A binder for this site on a GntR family transcriptional regulator from Paenibacillus aquistagni has a mixed surface to deal with. Helices present isoleucines alongside arginines, while the neighbouring loops are largely polar, so hydrophobic groups have to be covered without stranding the charges beside them. Every structure here is a model, and whether a mutation strengthens, weakens or preserves binding is decided by computation, not measurement.

Target sequence: MFVPIQVDENSTEPMYAQIENQLRALILSGRVETGTLLPSIREFASQLQCSIITVRRVYQDLENEGLLRTKQGTGTFVAEVEQGEKDQYREKAVEDALRIAVQAALQMKLRKQEFKELVDRVIQENWSDEGGGER

The starting design, an 81-residue helical minibinder and the first running best: SSPYAELNRPFFNNVDRAIRRGNLDAAERLIDGFDDDLRYAAEELDGDEDDEDFREYIASSQREVAAYRARVRRLKRLQAQ

A model of the two together, with the target as the first chain:
């Protein structure tokens, strides 16, 4: 199985943290589904060009968080995660991105109304109105 | 010629690449991170007698870390003059 994780060797964030944060996001967003069999520690370490110890740490940390489950002799699987937890993660992820956008606007000295107008324009340019009709 | 060296080859290929590019800070961060992961794993093994091979892997890997760390530190001193 191929898992779309990117490791940046120039980052000051530890390698295990980069991997586990991305894998956690994939699980909670639903991009890697409940019950998916993950690569073996050796396979994943080879794919990521990192040590088996690093992958072992990632799998242990996520298992301790309840996101993975290991069956001896079979491998490590994505655990069943309640839909409420996935929904909360999705909302938080959007909120965090909005906080970043607000901070950028403040750094560029946009006034609040100017920022709101920009947000409305970006929404209009990118958001499909297929299910709503609200403007 | 450690029987465990092959298990670490993908990781140390990364370190070697950083060294070849002259990015010794990245090489040192990779080595330090691996060392931290080894210590984390060692703490998890306290009291587990069935993991003799894994303890030997950790010990062997710690020796590799020491050798690589010394090499990178020497290269950094030469670069700084």
């Amino acid at each position: 199985m191929f898992v779309p994780i990117q490791v940046d060797e120039n980052s000051t964030e530890p390698m295990y943290a980069q991997i586990e944060n991305q894998l956690r996001a994939l699980i909670l967003s639903g991009r890697v589904e409940t019950g998916t069999l993950l690569p073996s520690i050796r396979e994943f370490a080879s794919q990521l060009q990192c040590s088996i110890i690093t992958v072992r740490r990632v799998y242990q940390d996520l298992e301790n968080e309840g996101l993975l489950r290991t069956k001896q002799g079979t491998g490590t699987f994505v655990a069943e995660v309640e839909q409420g937890e996935k929904d909360q993660y999705r909302e938080k992820a959007v909120e965090d991105a909005l906080r970043i956008a607000v901070q950028a606007a403040l750094q560029m000295k946009l006034r609040k109304q100017e920022f709101k107008e920009l947000v409305d324009r970006v929404i209009q340019e990118n958001w499909s109105d297929e299910g709503g009709g609200e403007r | 010629s450690s029987p465990y060296a092959e298990l670490n080859r993908p990781f140390f290929n990364n370190v070697d690449r950083a060294i070849r590019r002259g990015n010794l800070d990245a090489a040192e961060r990779l080595i330090d991170g691996f060392d931290d992961d080894l210590r984390y794993a060692a703490e998890e093994l306290d009291g587990d007698e069935d993991d003799e091979d894994f303890r030997e892997y950790i010990a062997s890997s710690q020796r590799e870390v020491a050798a690589y760390r010394a090499r990178v530190r020497r290269l950094k001193r030469l670069q700084a003059q």

## Trial 1: positions 10, 11, 17 and 38

With Pro10Glu, Phe11Tyr, Arg17Asn and Leu38Glu, the predicted interface is far worse than that of the running best. In the starting design's first helix, Pro10 rests on the target's Gln49, Phe11 covers its Cys50 and Ser51, and Arg17 forms a salt bridge with its Glu9. Leu38, in the second helix, lies against the target's Ile53. The variant cannot be placed reliably. Losing an ion pair and putting a carboxylate beside an isoleucine could both hurt, but the effects cannot be separated.

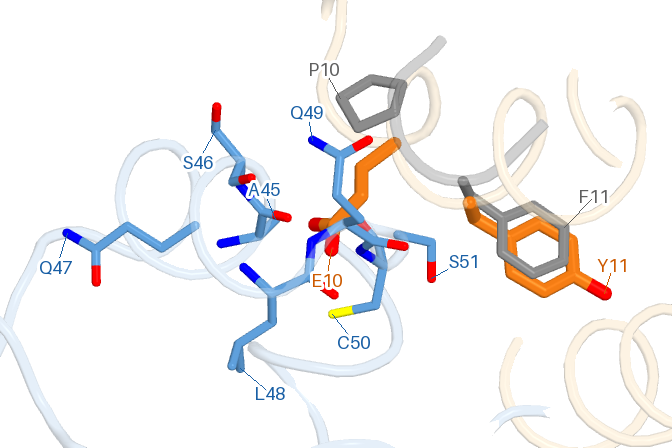
Pro10Glu and Phe11Tyr laid onto the earlier pose near the target's Gln49, Cys50 and Ser51, with old side chains gray, new ones orange and target residues blue. Throughout, dashed lines are the polar contacts of just the one model drawn; the text follows the consensus of the predictions, so the two can differ.

## Trial 2: position 30

The Leu30Arg variant is predicted to bind less strongly than the running best. Leu30, in the second helix, lies against the target's Glu9. Arginine might seem a natural partner for glutamate, but no dependable pose emerges, suggesting that a nearby opposite charge does not make up for leucine's packing.

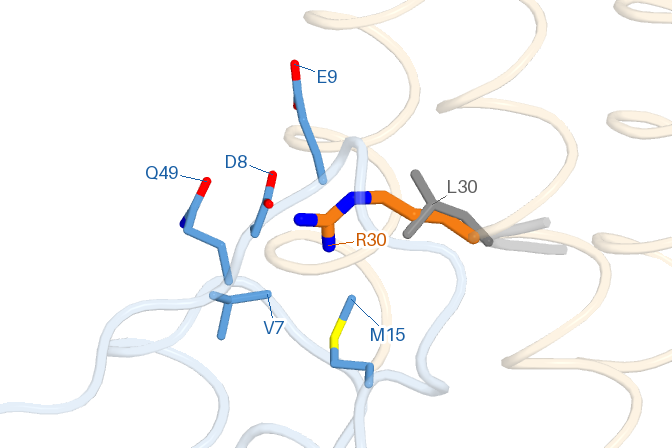
Leu30Arg with the target's Glu9, Met15 and Gln49.

## Trial 3: position 30 again

Following Leu30Val, the binder is expected to bind much more weakly. Valine keeps the hydrophobic character of the residue facing the target's Glu9, yet the pose is again uncertain. It is shorter and less suited to a helix, so the two substitutions together suggest that leucine's particular shape matters.

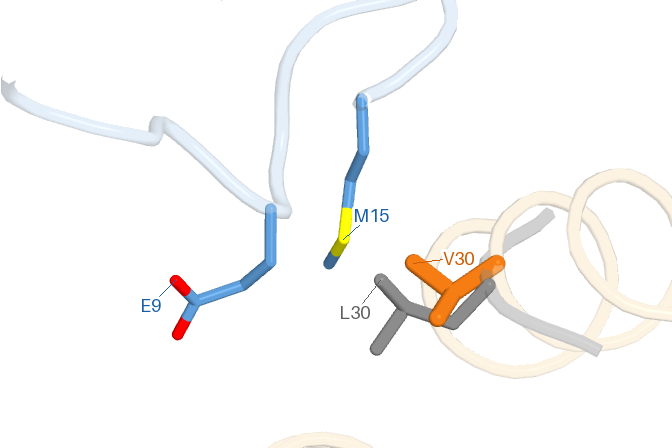
Leu30Val with the target's Glu9 and Met15.

## Trial 4: positions 7, 17, 29 and 34

Predicted affinity after Leu7Phe, Arg17Trp, Arg29Tyr and Phe34Tyr is greatly reduced. In the running best, first-helix Leu7 contacts the target's Ile52. In the second helix, Arg29 hydrogen-bonds to the backbone of the target's Asn10 and leans on its Thr12, while Phe34 covers its Ser51 and Ile53. The variant has no convincing pose, perhaps because it adds bulk while giving up both arginines that grip the target's loop.

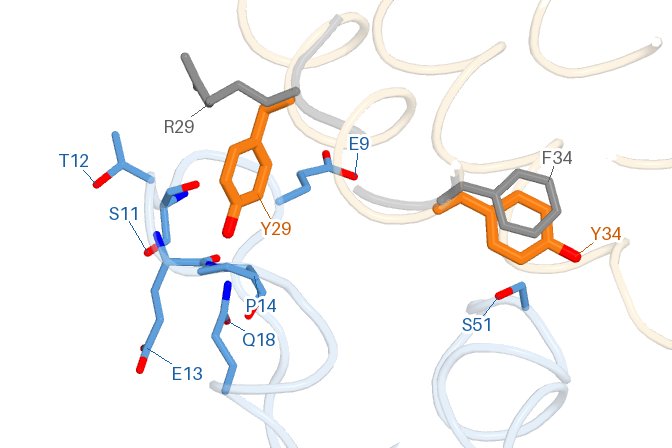
Arg29Tyr and Phe34Tyr laid onto the earlier pose near the target's Glu9, Thr12 and Ser51.

## Trial 5: position 36

If Asp36Glu is made, binding is predicted to be poorer. Asp36, in the second helix, only grazes the target's Arg57, and the longer glutamate finds no lasting partner. Elsewhere, binder Leu7 gains contact with the target's Arg42, but two hydrogen bonds disappear: binder Arg29 to the backbone of target Asn10, and binder Tyr40 to target Asp61. Those indirect losses may account for the decline.

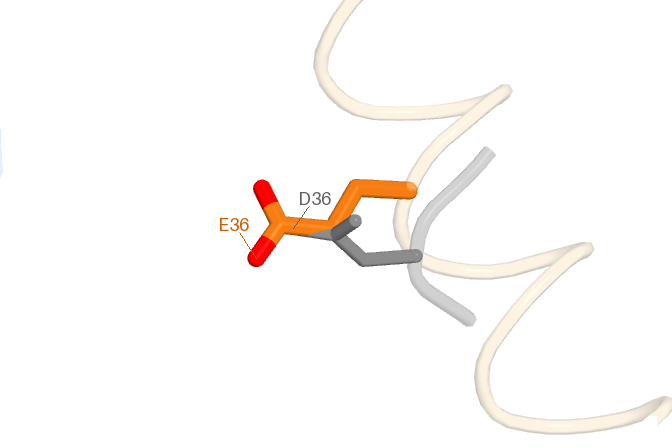
Asp36Glu, with no target residue close enough to be drawn.

## Trial 6: position 11

Phe11Met probably makes a better binder. Methionine only brushes the target's Ser51, where phenylalanine covered both that residue and Cys50. Meanwhile, binder Pro10 picks up the target's Cys50 and binder Arg17 packs against its Glu9. Binder Asn23 loses a hydrogen bond to target Asn10, and binder Tyr57 loses contact with target Ile52. A flexible side chain may let the first helix settle differently, though these exchanges do not clearly explain the gain. This variant becomes the running best.

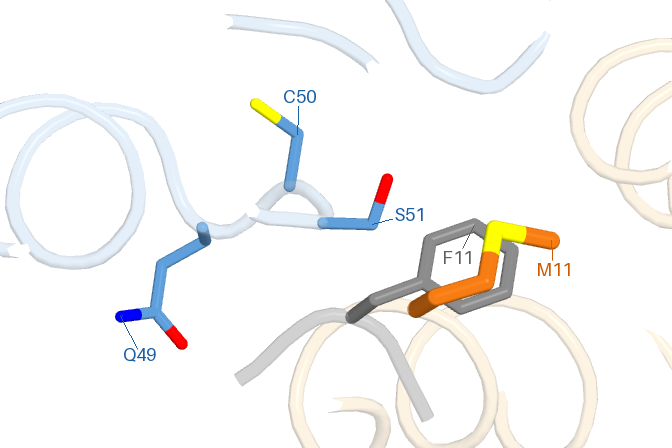
Phe11Met with the target's Gln49, Cys50 and Ser51.

## Trial 7: positions 17, 34, 38 and 54

For Arg17Gln, Phe34Trp, Leu38Gln and Phe54Trp, the modelled interface is much poorer than that of the running best. Binder Phe34, Leu38 and third-helix Phe54 all contact the target's Ile53, with Phe54 also reaching its Arg56. Two larger rings and a polar amide could disrupt that cluster, while Gln17 lacks the charge to pair with the target's Glu9. No reliable pose is found.

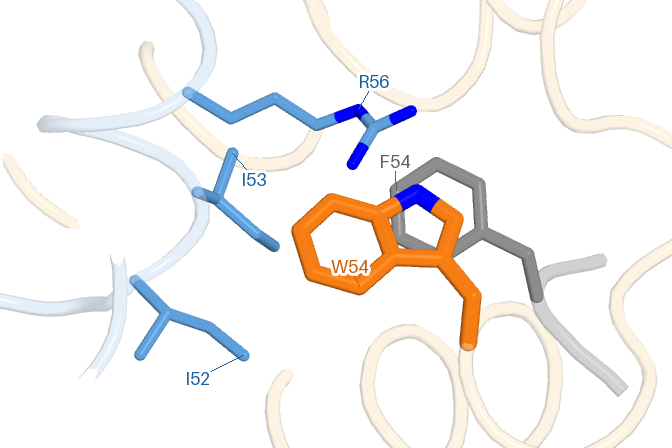
Phe54Trp with the target's Ile52, Ile53 and Arg56.

## Trial 8: positions 7, 10, 29 and 37

The variant carrying Leu7Lys, Pro10Gln, Arg29Gln and Asp37Glu is computed to bind far less strongly than the running best. Asp37, in the second helix, hydrogen-bonds to the target's Thr54 and forms a salt bridge with its Arg57. Glutamate keeps the charge but changes its reach. The other mutations put a charge by the target's Ile52 and alter contacts with its loops. With the pose unresolved, no single cause stands out.

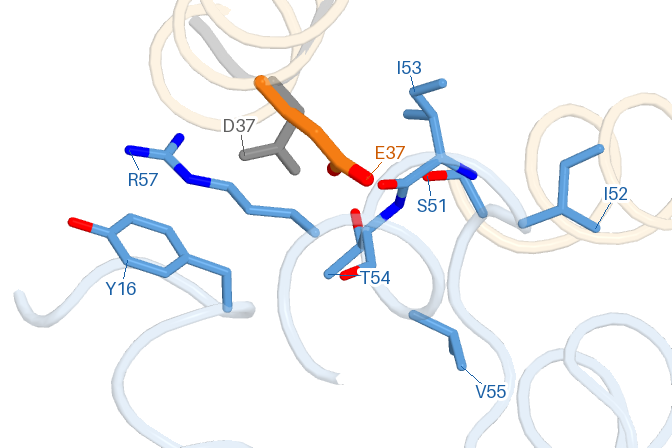
Asp37Glu laid onto the earlier pose near the target's Ile53, Thr54 and Arg57.

## Trial 9: position 54

Following Phe54Leu, the binder is predicted to bind more strongly. Leucine still lies against the target's Arg56 but gives up phenylalanine's packing with Ile53. A smaller hydrophobic group may fit more comfortably along the arginine's aliphatic stem, although the contacts alone do not explain the gain. Leu54 joins Met11 in the running best.

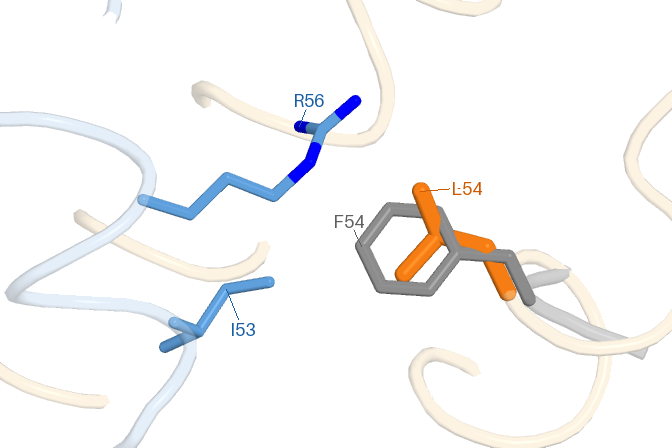
Phe54Leu with the target's Ile53 and Arg56.

## Trial 10: positions 11, 18, 40 and 44

Computed affinity after Met11Phe, Ala18Leu, Tyr40His and Glu44Leu is improved. The restored Phe11 covers the target's Cys50 and Ser51 again, and first-helix Leu18 reaches its Glu9, where alanine had no steady contact. In the second helix, His40 stays against the target's Arg57 but lacks tyrosine's hydrogen bond to Asp61. Leu44 only skims the target's Gln60, whereas glutamate packed there and formed a salt bridge with Arg56.

Binder Leu7, Pro10 and Asn14 gain packing with the target's Ile52, Ser46 and Gln49, respectively, while binder Arg17 and Leu30 lose packing with its Glu9. A better seated first helix may outweigh the lost polar bonds, but no one mutation can be credited. All four are carried forward.

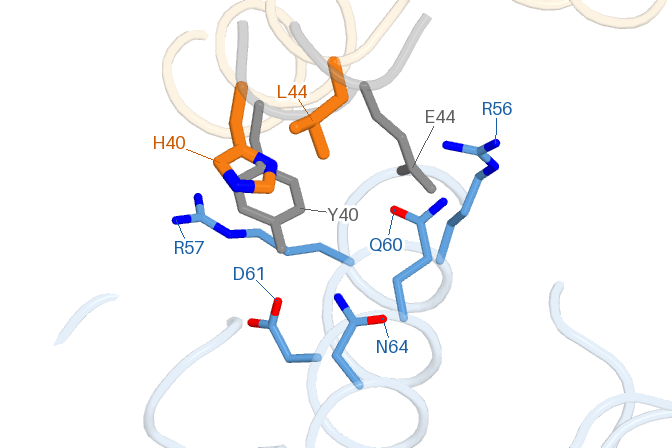
Tyr40His and Glu44Leu with the target's Arg56, Arg57, Gln60 and Asp61.

## Trial 11: position 4

If Tyr4Phe is made, predicted binding is comparable. Neither ring makes steady contact with the target from this spot early in the first helix, so the hydroxyl appears dispensable. The running best keeps Tyr4.

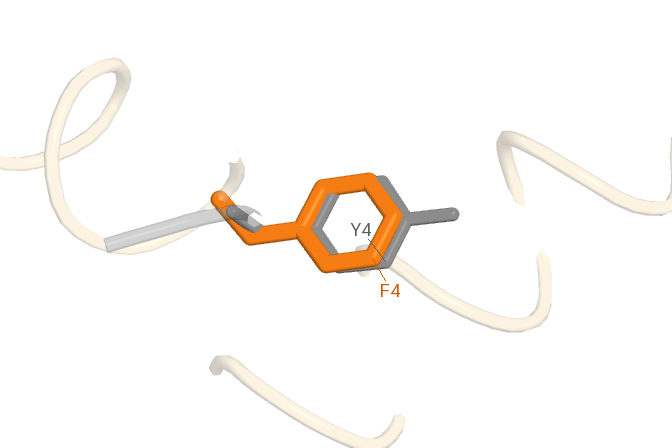
Tyr4Phe, with no target residue close enough to be drawn.

## Trial 12: position 37

Asp37Phe probably makes a far worse binder. A phenyl ring can replace neither the hydrogen bond to the target's Thr54 nor the salt bridge with its Arg57, and the variant has no trustworthy pose. As the only mutation here, it points to the small carboxylate as an anchor, though the added bulk may also hurt.

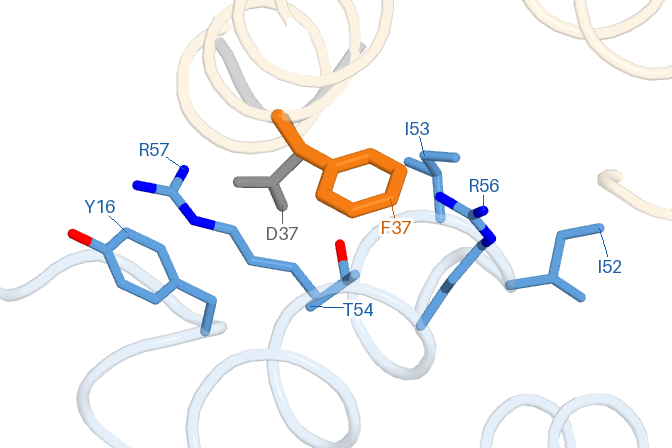
Asp37Phe laid onto the earlier pose near the target's Ile53, Thr54 and Arg57.

## Trial 13: positions 7, 26, 29 and 54

With Leu7Met, Ala26Ser, Arg29Thr and Leu54Gln, the predicted interface falls far below that of the running best. Second-helix Ser26 hydrogen-bonds to the target's Asn10 and Gln54 to its Arg56, where their predecessors made only glancing contact. Binder Leu30 also regains target Glu9. However, Met7 keeps the target's Ile52 but loses Arg42, and Thr29 only grazes the loop where arginine now bonds to the backbone of target Glu9. Binder Asn23 and Leu38 lose target Asn10 and Ile53, respectively. The new hydrogen bonds apparently cannot repay those losses.

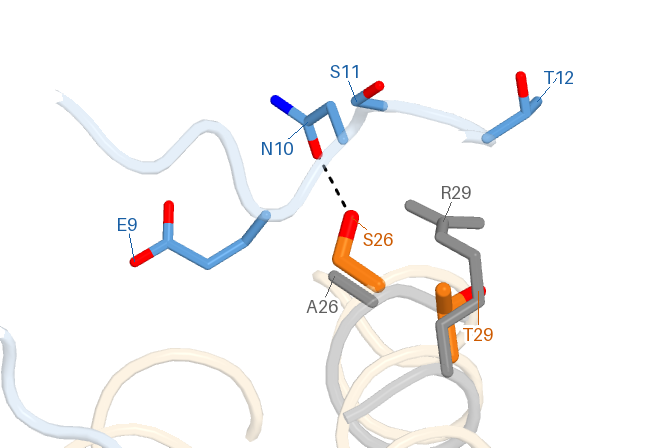
Arg29Thr and Ala26Ser with the target's Glu9, Asn10, Ser11 and Thr12.

## Trial 14: positions 7, 17, 34 and 37

The Leu7Tyr, Arg17Phe, Phe34Asn and Asp37Phe variant is expected to bind far less strongly than the running best. It adopts a different pose, with Tyr7 against the target's Pro14 and Tyr16, including a backbone hydrogen bond to the latter, and Phe17 against its Tyr89 and Lys92. Asn34 scarcely reaches the target's Arg57, while Phe37 lies on its Ile53 and Arg57. The salt bridges from binder positions 17 and 37 are gone, and the new aromatic contacts seem a poor substitute.

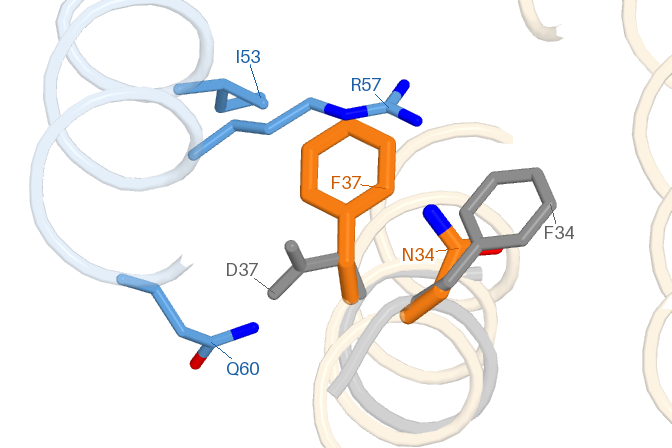
Asp37Phe and Phe34Asn, with the old binder laid onto the new pose, near the target's Ile53, Arg57 and Gln60.

## Trial 15: positions 11, 17, 29 and 37

Following Phe11Asn, Arg17Lys, Arg29Thr and Asp37Trp, modelled binding is much weaker. Lysine preserves the charge facing the target's Glu9, but asparagine and threonine offer less reach toward its loops, and tryptophan removes the carboxylate serving its Thr54 and Arg57. The pose is uncertain, and the last change alone could plausibly do serious damage, as phenylalanine did there.

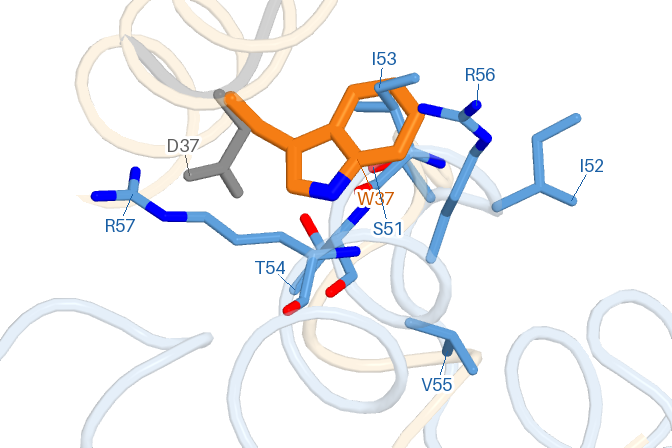
Asp37Trp laid onto the earlier pose near the target's Ile53, Thr54 and Arg57.

## Trial 16: positions 17, 38, 51 and 57

Expected affinity after Arg17Tyr, Leu38Phe, Asp51Met and Tyr57Trp is sharply reduced. In the third helix, Asp51 only brushes the target's Arg56, while Tyr57 covers its Ile52 and Ile53. Larger rings at binder positions 38 and 57 may crowd those isoleucines, and tyrosine cannot form the salt bridge with target Glu9. Without a reliable pose, these remain guesses.

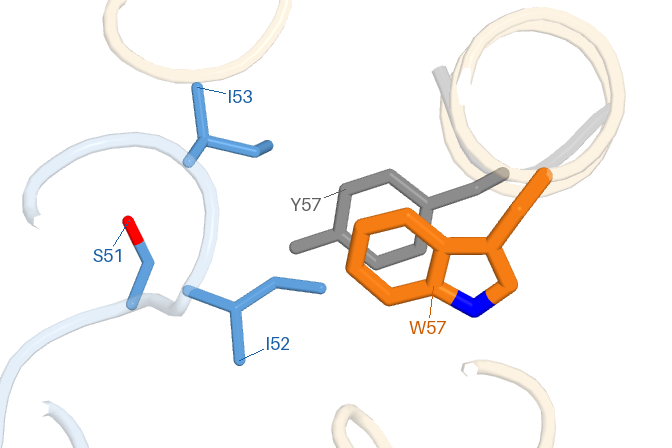
Tyr57Trp with the target's Ser51, Ile52 and Ile53.

## Trial 17: position 63

Arg63Ala is probably neutral for binding. Neither residue makes lasting contact with the target from this part of the third helix, which likely explains the tolerance. The running best keeps Arg63.

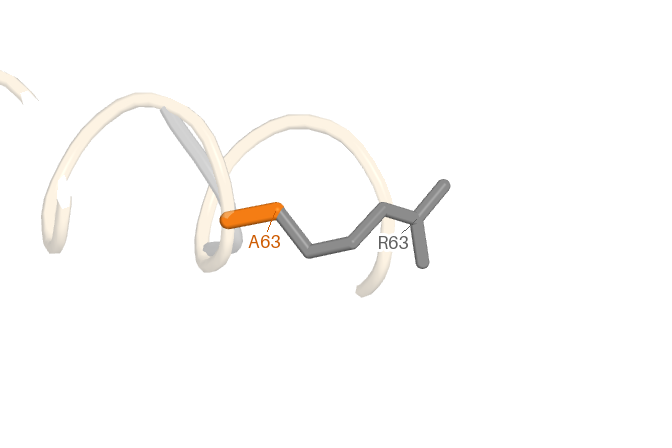
Arg63Ala, with no target residue close enough to be drawn.

## What this target wants

The best design comes from trial 10 and differs from the start by Ala18Leu, Tyr40His, Glu44Leu and Phe54Leu. It is predicted to bind far better than the start, with a confidently modelled interface.

Final sequence: SSPYAELNRPFFNNVDRLIRRGNLDAAERLIDGFDDDLRHAAELLDGDEDDEDLREYIASSQREVAAYRARVRRLKRLQAQ

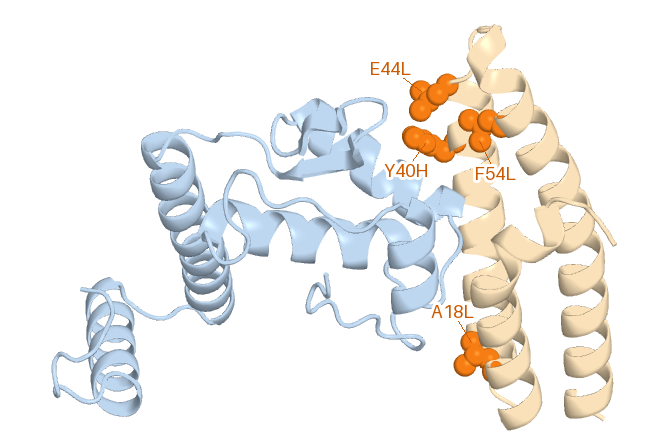
The final complex, with the target pale blue, the binder pale orange and side chains that differ from the start as orange spheres.

The predictions favor a hydrophobic centre, with binder Phe34, Leu38, Ala41 and Tyr57 around the target's Ile53, and binder Leu7 and Tyr57 on its Ile52. Leucine is preferred to phenylalanine at binder position 54, and to arginine or valine at position 30, which ends up against the target's Met15. At position 11, beside the target's Ser51, both phenylalanine and methionine appear in improved designs.

Around that centre, the models favor well-placed polar groups. Binder Asp37, pairing with the target's Thr54 and Arg57, has the clearest support, and binder His40 lies against the same arginine. Binder Arg17, Asn23 and Arg29 hold the target's Glu9 and Asn10, with Leu18 packing alongside, and binder Asn14 bonds to the backbone of target Gln49. Evidence for these loop contacts is less direct, since none of those residues was changed alone.

The predictions argue against a ring at binder position 37 and against lengthening Asp36. Combinations that enlarge or polarize the hydrophobic cluster, or replace Arg17 or Arg29, also fare badly, while the changes tried at positions 4 and 63, away from the interface, make little predicted difference.